# Engineering a minibinder against a Duganella transferase

The starting design is an 85-residue minibinder that lays its second and third helices against a 4'-phosphopantetheinyl transferase superfamily protein from Duganella. All structures and binding outcomes here are computed, with no measurements behind them.

Target sequence: MNNLCVVLCVALPDEYHPAALERRLRRRLDRPTLDRIDRLRQPVDRLRSMLGRLLLRHGLRLRGLDDDAGVTIGHYGKPRLVDGTAEFNLSHAGRWVVCAISQTAVGVDVEQMRPFDLVLAWRFFHRRECAALAVQPAAAQHDYFFRLWTAKEAYMKALGLGFQRDMASFSVAPRADLHVALDDPQVSSQPYMLSHLELDPGYRLALCRQGQPVQVLPVTLDHLLSLTIIH

Starting design: MITEEELKEKIEELKEKYEEAKNGYESKEELFNKMQKVAKVIEELEEFVEENGKSEEYYEKVLDELFEIFKEFYKILWERSDYYE

Folding the sequences together gives this model.
Amino acid sequence: MNNLCVVLCVALPDEYHPAALERRLRRRLDRPTLDRIDRLRQPVDRLRSMLGRLLLRHGLRLRGLDDDAGVTIGHYGKPRLVDGTAEFNLSHAGRWVVCAISQTAVGVDVEQMRPFDLVLAWRFFHRRECAALAVQPAAAQHDYFFRLWTAKEAYMKALGLGFQRDMASFSVAPRADLHVALDDPQVSSQPYMLSHLELDPGYRLALCRQGQPVQVLPVTLDHLLSLTIIH
Amino acid sequence: MITEEELKEKIEELKEKYEEAKNGYESKEELFNKMQKVAKVIEELEEFVEENGKSEEYYEKVLDELFEIFKEFYKILWERSDYYE
């Protein structure tokens, strides 16, 4: 149980009432969390952040951990549990929100695929990644770009060093079996493993963890709304 | 068909959006949208260069400017904890 890396995911429905949903979600979150979320201007951005924190609560309960211990901000901005009982990482894009929970450092990144000028890759990614992207068929290049992007982001988020690592200083190589090869010259004994996870055809999801078996756990919005109200 | 003047106007608009983002509380989605706007202007630069026979030096100079704006938006993401949420 606790040696699994669990990836919880929830989707916003196609139709919903933003104010009503926000009101219901807020009742399940503590004041410090709400104070941070309330700085976001767009209702949908607030909803995604609220869902992420509820996924964390749910995942902690499933692991038999305290889901009310609180979250603090690490030195480089990565949220951490106050009680240190697990590691977690959040990500959201479009309609999807994901939370990875593990015994050791973990990173997760989800992105909605969209048009993106690939010339930026030449200046942003590692030379080997640029070469691999350049040989992709035109129809596959946006998909490959987001496979690179999400994998690199997940690794950097697992490291928890913020913008201290240059994207071009390490390389990843997505493979057909969802495994992602990782080459970081700054690390002599690499503990992290990267993979893509299937979620939604219009999205790419990458996970970085330290060798734990992975379980993907879809969660319904109704289930999150059944979590205990916090006063 | 974008003109050189229109291209320069789009670049100045991006710089204004960067100043706004630097001083604001923007979500991951808002910052990603701005980064995507930079990518669209790069696409327009490529079309402009091809259609008007501009030099490689011109292309690289303008691309460098646009890439720096892109990096500044990305840096804001990492300087704020909102990216991890």
């Amino acid at each position: 149980m606790n040696n699994l890396c669990v990836v919880l995911c929830v989707a916003l429905p196609d139709e919903y009432h933003p104010a009503a949903l926000e009101r219901r979600l807020r009742r399940r979150l503590d004041r410090p969390t709400l104070d941070r979320i309330d700085r976001l201007r767009q209702p949908v951005d607030r909803l995604r952040s609220m869902l992420g924190r509820l996924l964390l609560r749910h995942g902690l309960r499933l692991r038999g951990l305290d889901d009310d211990a609180g979250v603090t901000i690490g030195h480089y901005g990565k949220p951490r549990l106050v009680d240190g009982t697990a590691e977690f990482n959040l990500s959201h894009a479009g309609r999807w929100v994901v939370c990875a929970i593990s015994q050791t450092a973990v990173g997760v990144d989800v992105e909605q695929m969209r048009p993106f000028d690939l010339v930026l890759a030449w200046r942003f990614f590692h030379r080997r990644e640029c070469a691999a992207l350049a040989v992709q068929p035109a129809a596959a290049q946006h998909d490959y770009f987001f496979r690179l992007w999400t994998a690199k982001e997940a690794y950097m988020k697992a490291l928890g060093l913020g913008f201290q690592r240059d994207m071009a200083s390490f390389s990843v190589a997505p493979r057909a079996d969802l495994h992602v090869a990782l080459d970081d010259p700054q690390v002599s004994s690499q503990p992290y493993m990267l993979s893509h996870l299937e979620l939604d055809p219009g999205y790419r999801l990458a996970l970085c963890r330290q060798g734990q078996p992975v379980q993907v756990l879809p969660v319904t919005l109704d289930h999150l709304l059944s979590l205990t109200i916090i006063h | 068909m974008i003109t050189e003047e229109e291209l320069k106007e789009k670049i100045e608009e991006l710089k204004e959006k960067y100043e706004e983002a630097k001083n604001g509380y923007e979500s991951k989605e808002e910052l990603f949208n701005k980064m995507q706007k930079v990518a669209k202007v790069i696409e327009e630069l490529e079309e402009f260069v091809e259609e008007n026979g501009k030099s490689e030096e011109y292309y690289e100079k303008v691309l460098d400017e646009l890439f720096e704006i892109f990096k500044e938006f990305y840096k804001i993401l990492w300087e704020r904890s909102d990216y991890y949420e």

On binder helix 2, Lys28 forms salt bridges with target Asp109 and Glu111, and later turns run along target Arg114 to Leu120. Helix 3 presents Phe67, Phe70, Tyr74 and Trp78 to a largely hydrophobic target surface that includes Phe124, Trp149 and Phe163. Each variant is built from, and compared with, the best design so far, called the working design.

## Variant 1

The substitutions are Glu29Arg + Ala39Met + Glu46Arg + Tyr74Ile. Binder Glu29 pairs with target Arg114, Ala39 touches Asp117, and Glu46 grazes Val119. Binder Tyr74 lies against three target aromatic rings and hydrogen-bonds to Glu153.

Per the model, binding moves downward, so the starting design stays. Of the tyrosine's partners, Ile74 keeps only Trp149. That loss may outweigh the salt bridges both new arginines make.

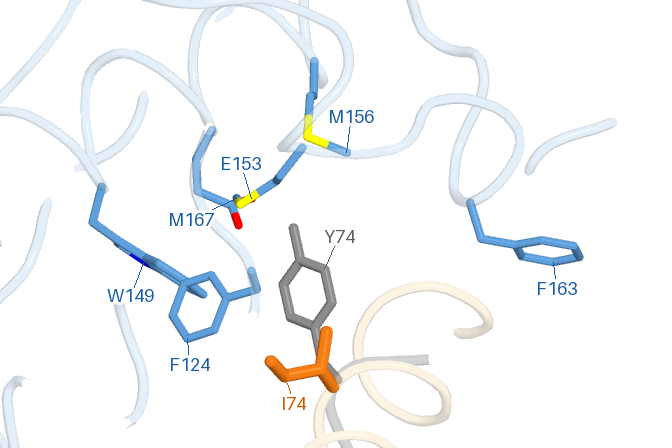
Tyr74Ile near target Phe124, Trp149, Glu153 and Phe163, with the old side chain gray, the new one orange and target residues blue. In every panel, a dashed line is a polar contact in that particular model; the description keeps to bonds found in a majority of the models.

## Variant 2

Ser27Asp + Lys28Tyr replaces a serine hydrogen-bonded to target Asp45 and the lysine paired with target Asp109 and Glu111.

The predicted change in binding is a large decrease, and the pair is dropped. Tyr28 hydrogen-bonds to target Glu111 but cannot form salt bridges, while Asp27 pairs with target Arg48 but crowds the like charge of Asp45. A more negative binder surface probably suits these acidic residues poorly.

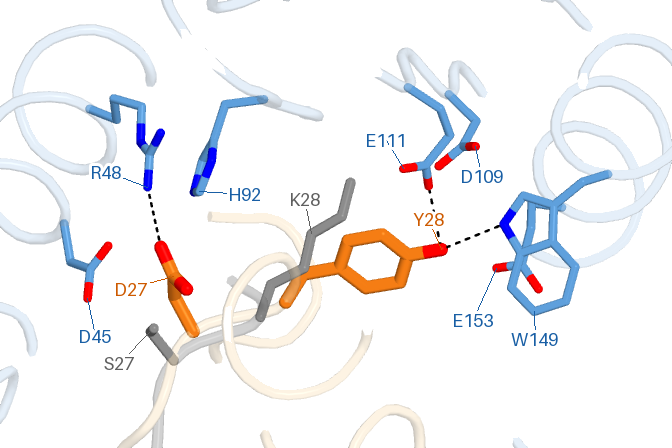
Ser27Asp + Lys28Tyr beside target Asp45, Arg48, Asp109 and Glu111.

## Variant 3

Glu30Pro + Asp82Gly + Tyr83Leu + Tyr84Met mainly alters the binder's tail. The tyrosines rest on target Lys157 and Gly77, Asp82 brushes target Arg36, and Glu30 sits near target Asp45.

The set is predicted to weaken binding and is discarded. Leu83 finds target Leu90, but Pro30 and Met84 make no lasting contact. Proline may also disturb helix 2.

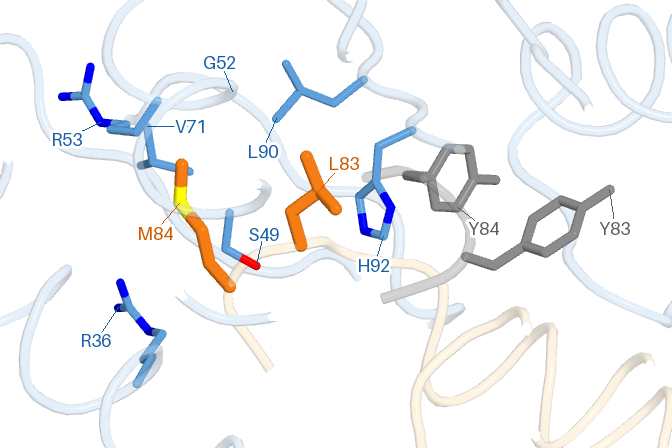
Tyr83Leu + Tyr84Met near target Arg36, Leu90 and His92, with the old binder overlaid on the new pose.

## Variant 4

In Asn33Ser + Glu60Gln, the original asparagine hydrogen-bonds to target Arg114, and the glutamate just reaches target Arg123.

Modelled binding falls, and neither substitution is kept. Neither new side chain holds a steady contact, and serine is plausibly too short to reach the arginine.

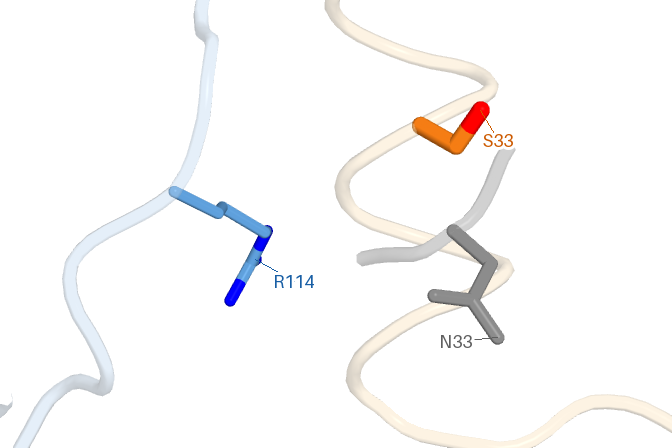
Asn33Ser beside target Arg114.

## Variant 5

Next comes Ser27Asn + Phe32Trp + Gln36Asn + Glu43Ser. Binder Ser27 bonds to target Asp45, Phe32 lies on Arg114 and Trp149, Gln36 engages Arg114 through Phe116, and Glu43 skims Asp117.

Predicted binding increases, and this becomes the working design. Trp32 hydrogen-bonds to target Glu111 and extends to Phe116, Phe145 and Phe146. Asn27 adds a bond to target Gln42, Asn36 bonds to the backbone of target Asp117, and Ser43 also bonds to that aspartate. Replacing an acid near it with a hydrogen-bond donor may help, but no substitution can be credited alone.

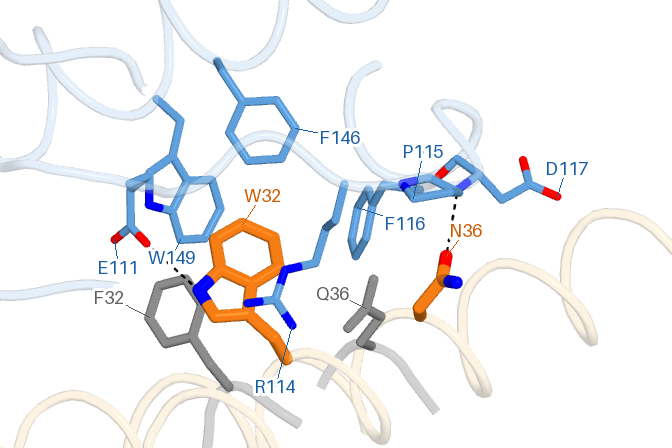
Phe32Trp + Gln36Asn among target Glu111, Phe116, Asp117 and Trp149.

## Variant 6

Asn27Thr + Glu29Arg + Lys40Gly + Phe67Lys spans both helices. Binder Asn27 bonds to target Gln42 and Asp45, Glu29 now pairs with Arg48, and Lys40 grazes Asp117. Binder Phe67 covers target Leu120, Arg123 and Phe124.

The combination greatly weakens computed binding and is set aside. Thr27 loses both hydrogen bonds, Arg29 faces the like charge of target Arg114, and Lys67 retains only Phe124. Salt bridges from binder Glu60 and Asp64 to target Arg123 also vanish, suggesting that positive charge is unwelcome near these arginines.

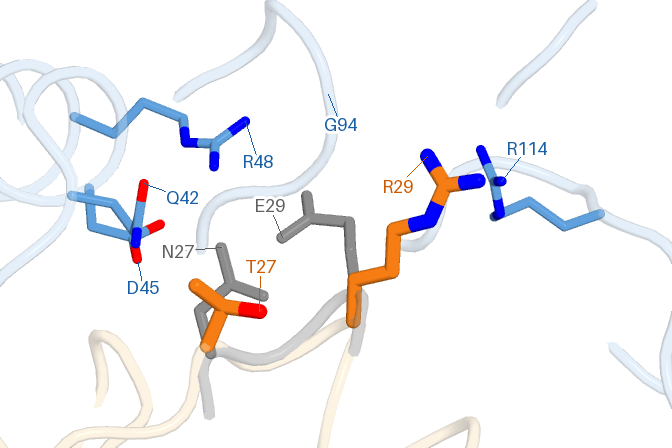
Asn27Thr + Glu29Arg near target Gln42, Asp45, Arg48 and Arg114.

## Variant 7

In Lys40Asn + Ile42Val + Glu85Ile, the outgoing lysine grazes target Asp117, the isoleucine contacts target Val119 and Leu120, and the glutamate hydrogen-bonds to target His92.

Per the model, binding moves upward, and all three enter the working design. Asn40 and Val42 keep their predecessors' partners, while Ile85 leans on target Arg36 and binder Met35 gains target Trp149. The added nonpolar packing may explain the gain.

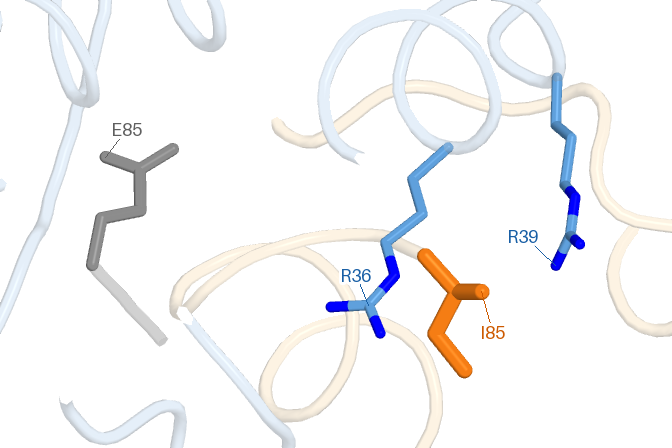
Glu85Ile near target Arg36 and Arg39, with the old binder overlaid on the new pose.

## Variant 8

Met35Leu + Phe67Leu + Tyr83Phe exchanges similar side chains. Binder Met35 lies on target Phe116 and Trp149, Phe67 lies on Arg123 and Phe124, and Tyr83 brushes Arg36.

The computed effect on binding is a decrease, so the working design stands. Leu35 loses target Trp149, Leu67 trades target Phe124 for Leu120, and Phe83 makes only glancing contacts. Leucine may lack the reach to meet those rings.

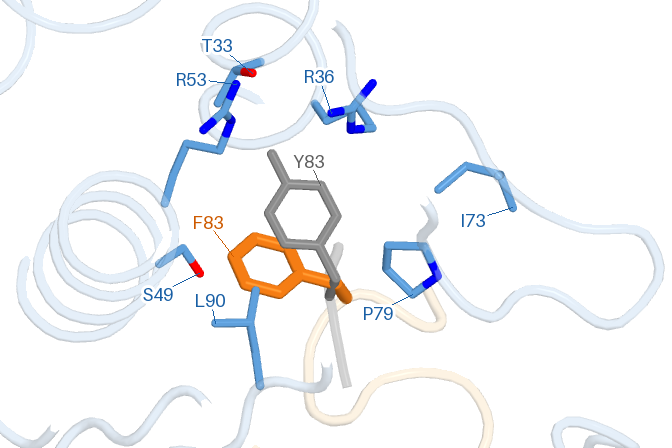
Tyr83Phe near target Arg36, Ile73, Pro79 and Leu90.

## Variant 9

Ala39Ile + Ile85Glu changes the binder residues resting on target Asp117 and Arg36, respectively.

The pair is predicted to weaken binding sharply and is rejected. Glu85 finds no steady partner. Ile39 touches more of the target, but binder Met35 loses its aromatic contacts and binder Asn36 its bond to the Asp117 backbone. Bulk at position 39 may displace these neighbours.

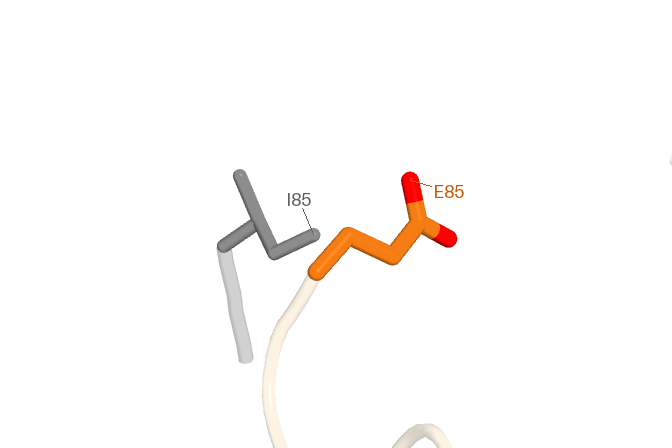
Ile85Glu, with the old binder overlaid on the new pose and no target residue near enough to draw.

## Variant 10

The substitutions are Asn27Leu + Phe67Asp + Tyr74Val + Trp78Met. Binder Asn27 bonds to target Gln42, and the three aromatics cover a target surface including Phe124, Glu153, Lys157 and Phe163.

Modelled binding declines, and none is retained. Leu27 gives up the hydrogen bond, Asp67 pairs with target Arg123 but leaves Phe124, and neither Val74 nor Met78 reaches target Glu153. The smaller side chains probably cover this surface less well.

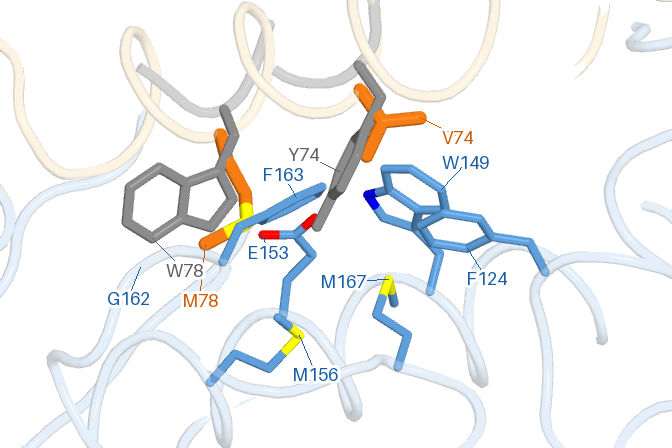
Tyr74Val + Trp78Met against target Phe124, Trp149, Glu153 and Phe163.

## Variant 11

Asn27Lys + Asn36Asp + Lys75Ser alters three charges. Binder Asn27 contacts target Gln42 and Asp45, Asn36 contacts Phe116 and Asp117, and Lys75 rests on Phe163.

The prediction is a decrease in binding, and the variant is dropped. Lys27 bonds to target Ser49 instead of Gln42, while Asp36 and Ser75 preserve the old contacts. These contacts do not clearly explain the decline.

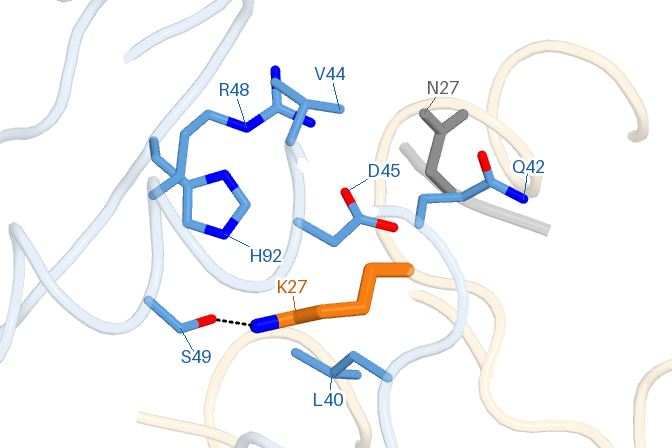
Asn27Lys among target Leu40, Gln42, Asp45 and Ser49.

## Variant 12

Met35Tyr + Val38Tyr + Ser43Met + Glu46Arg enlarges four side chains on helix 2. Binder Met35 touches target Phe116 and Trp149, Ser43 bonds to Asp117, and Val38 and Glu46 skim Leu120 and Val119.

The set greatly weakens predicted binding and is not kept. Both tyrosines reach target Leu120, and Tyr35 bonds to the target backbone, yet binder positions 36 and 43 lose their hydrogen bonds to Asp117. As in variant 9, added bulk may spoil a close fit.

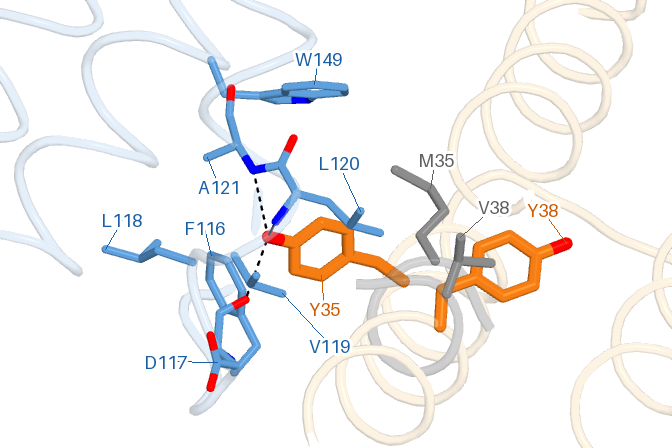
Met35Tyr + Val38Tyr along target Phe116, Asp117, Leu120 and Ala121.

## Variant 13

Ser81Asn + Ile85Trp replaces a serine lightly touching target Leu90 and Lys157 and the isoleucine on target Arg36.

Per the model, binding moves neither clearly up nor down, so the working design stays. Asn81 has no steady contact, while Trp85 adds target Val71, Pro79 and Leu90. Extra packing at a possibly mobile chain end may count for little.

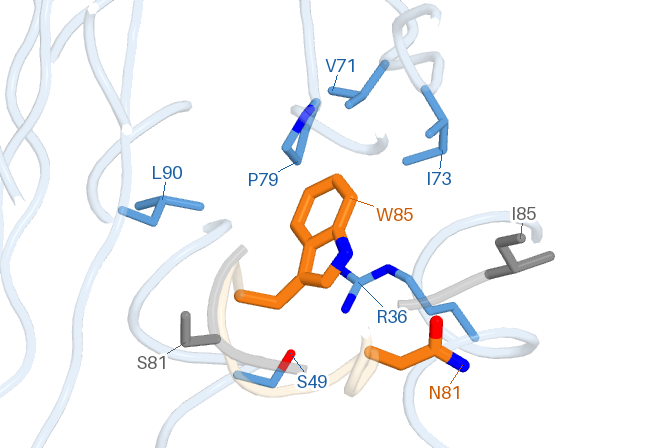
Ser81Asn + Ile85Trp near target Arg36, Val71, Pro79 and Leu90, with the old binder overlaid on the new pose.

## Variant 14

In Tyr25Ser + Trp32Met + Ser81Thr, binder Tyr25 starts on target Arg41, Trp32 sits among target Glu111 and several aromatics, and Ser81 grazes target Leu90 and Lys157.

The predicted change in binding is essentially none, and the variant is not adopted. Met32 makes only faint contact and Thr81 none that lasts, but binder Ser25 and Glu30 gain polar bonds to target Arg41. Either these compensate, or the tryptophan matters less than its contacts suggest.

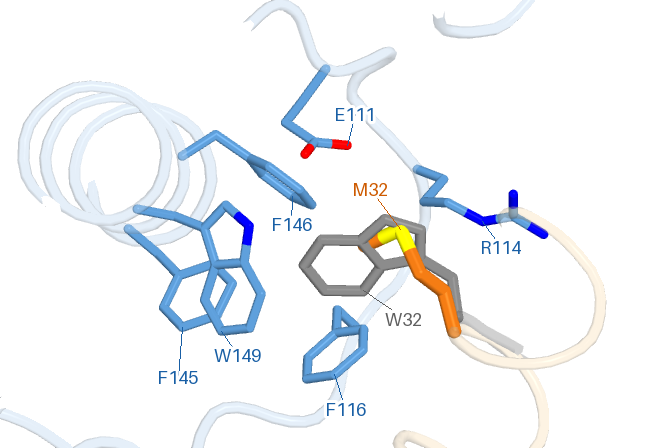
Trp32Met among target Glu111, Phe116, Phe146 and Trp149.

## Variant 15

Lys71Met + Tyr84Leu replaces a helix 3 lysine with no steady partner and a tail tyrosine that skims target Ser49 and His92.

The pair is predicted to strengthen binding and is carried forward. Met71 settles against target Phe124, and Leu84 against target Leu40 and His92. Both plausibly add hydrophobic packing, though their shares cannot be separated.

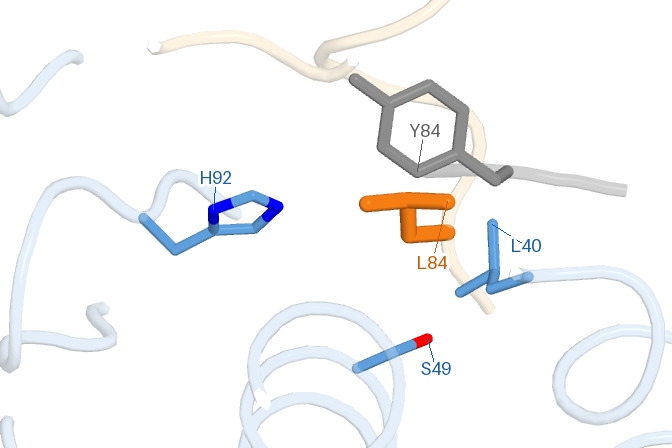
Tyr84Leu beside target Leu40, Ser49 and His92.

## What the target asks of a binder

The best design is variant 15, which also carries the substitutions of variants 5 and 7. Its predicted binding is far better than that of the starting design, and its interface is modelled with confidence.

Final design: MITEEELKEKIEELKEKYEEAKNGYENKEELWNKMNKVANVVSELEEFVEENGKSEEYYEKVLDELFEIFMEFYKILWERSDYLI

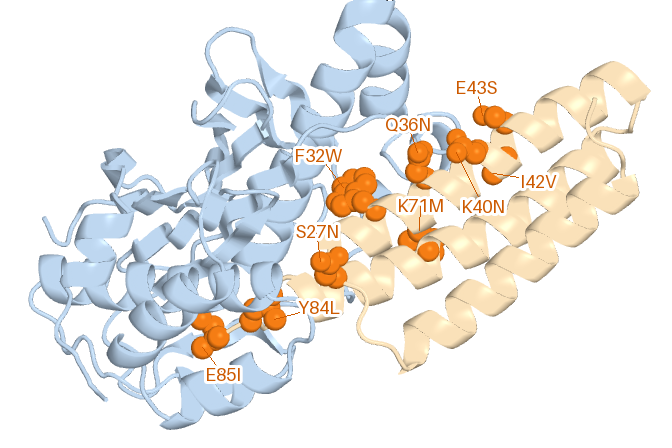
The final complex, with the target pale blue, the binder pale orange and side chains that differ from the start as orange spheres.

The predictions favor an aromatic face at binder positions 67, 70, 74 and 78, joined by Met71, over the target surface around Phe124, Trp149 and Phe163, although position 70 is never varied. Near the start of helix 2, they favor Asn27 for hydrogen bonding, Lys28 facing target Glu111, and Glu29 facing the target's arginines. Along target Phe116 to Leu120, they favor flexible Met35 followed by compact Asn36, Ala39, Val42 and Ser43. Hydrophobic residues suit tail positions 84 and 85, and positions 32 and 85 appear tolerant of different sizes.

The predictions disfavor shrinking the helix 3 aromatics, adding bulk near target Asp117, removing the charge of binder Lys28, and placing positive residues beside target Arg114 or Arg123. Because every variant combines substitutions, each of these preferences remains an inference.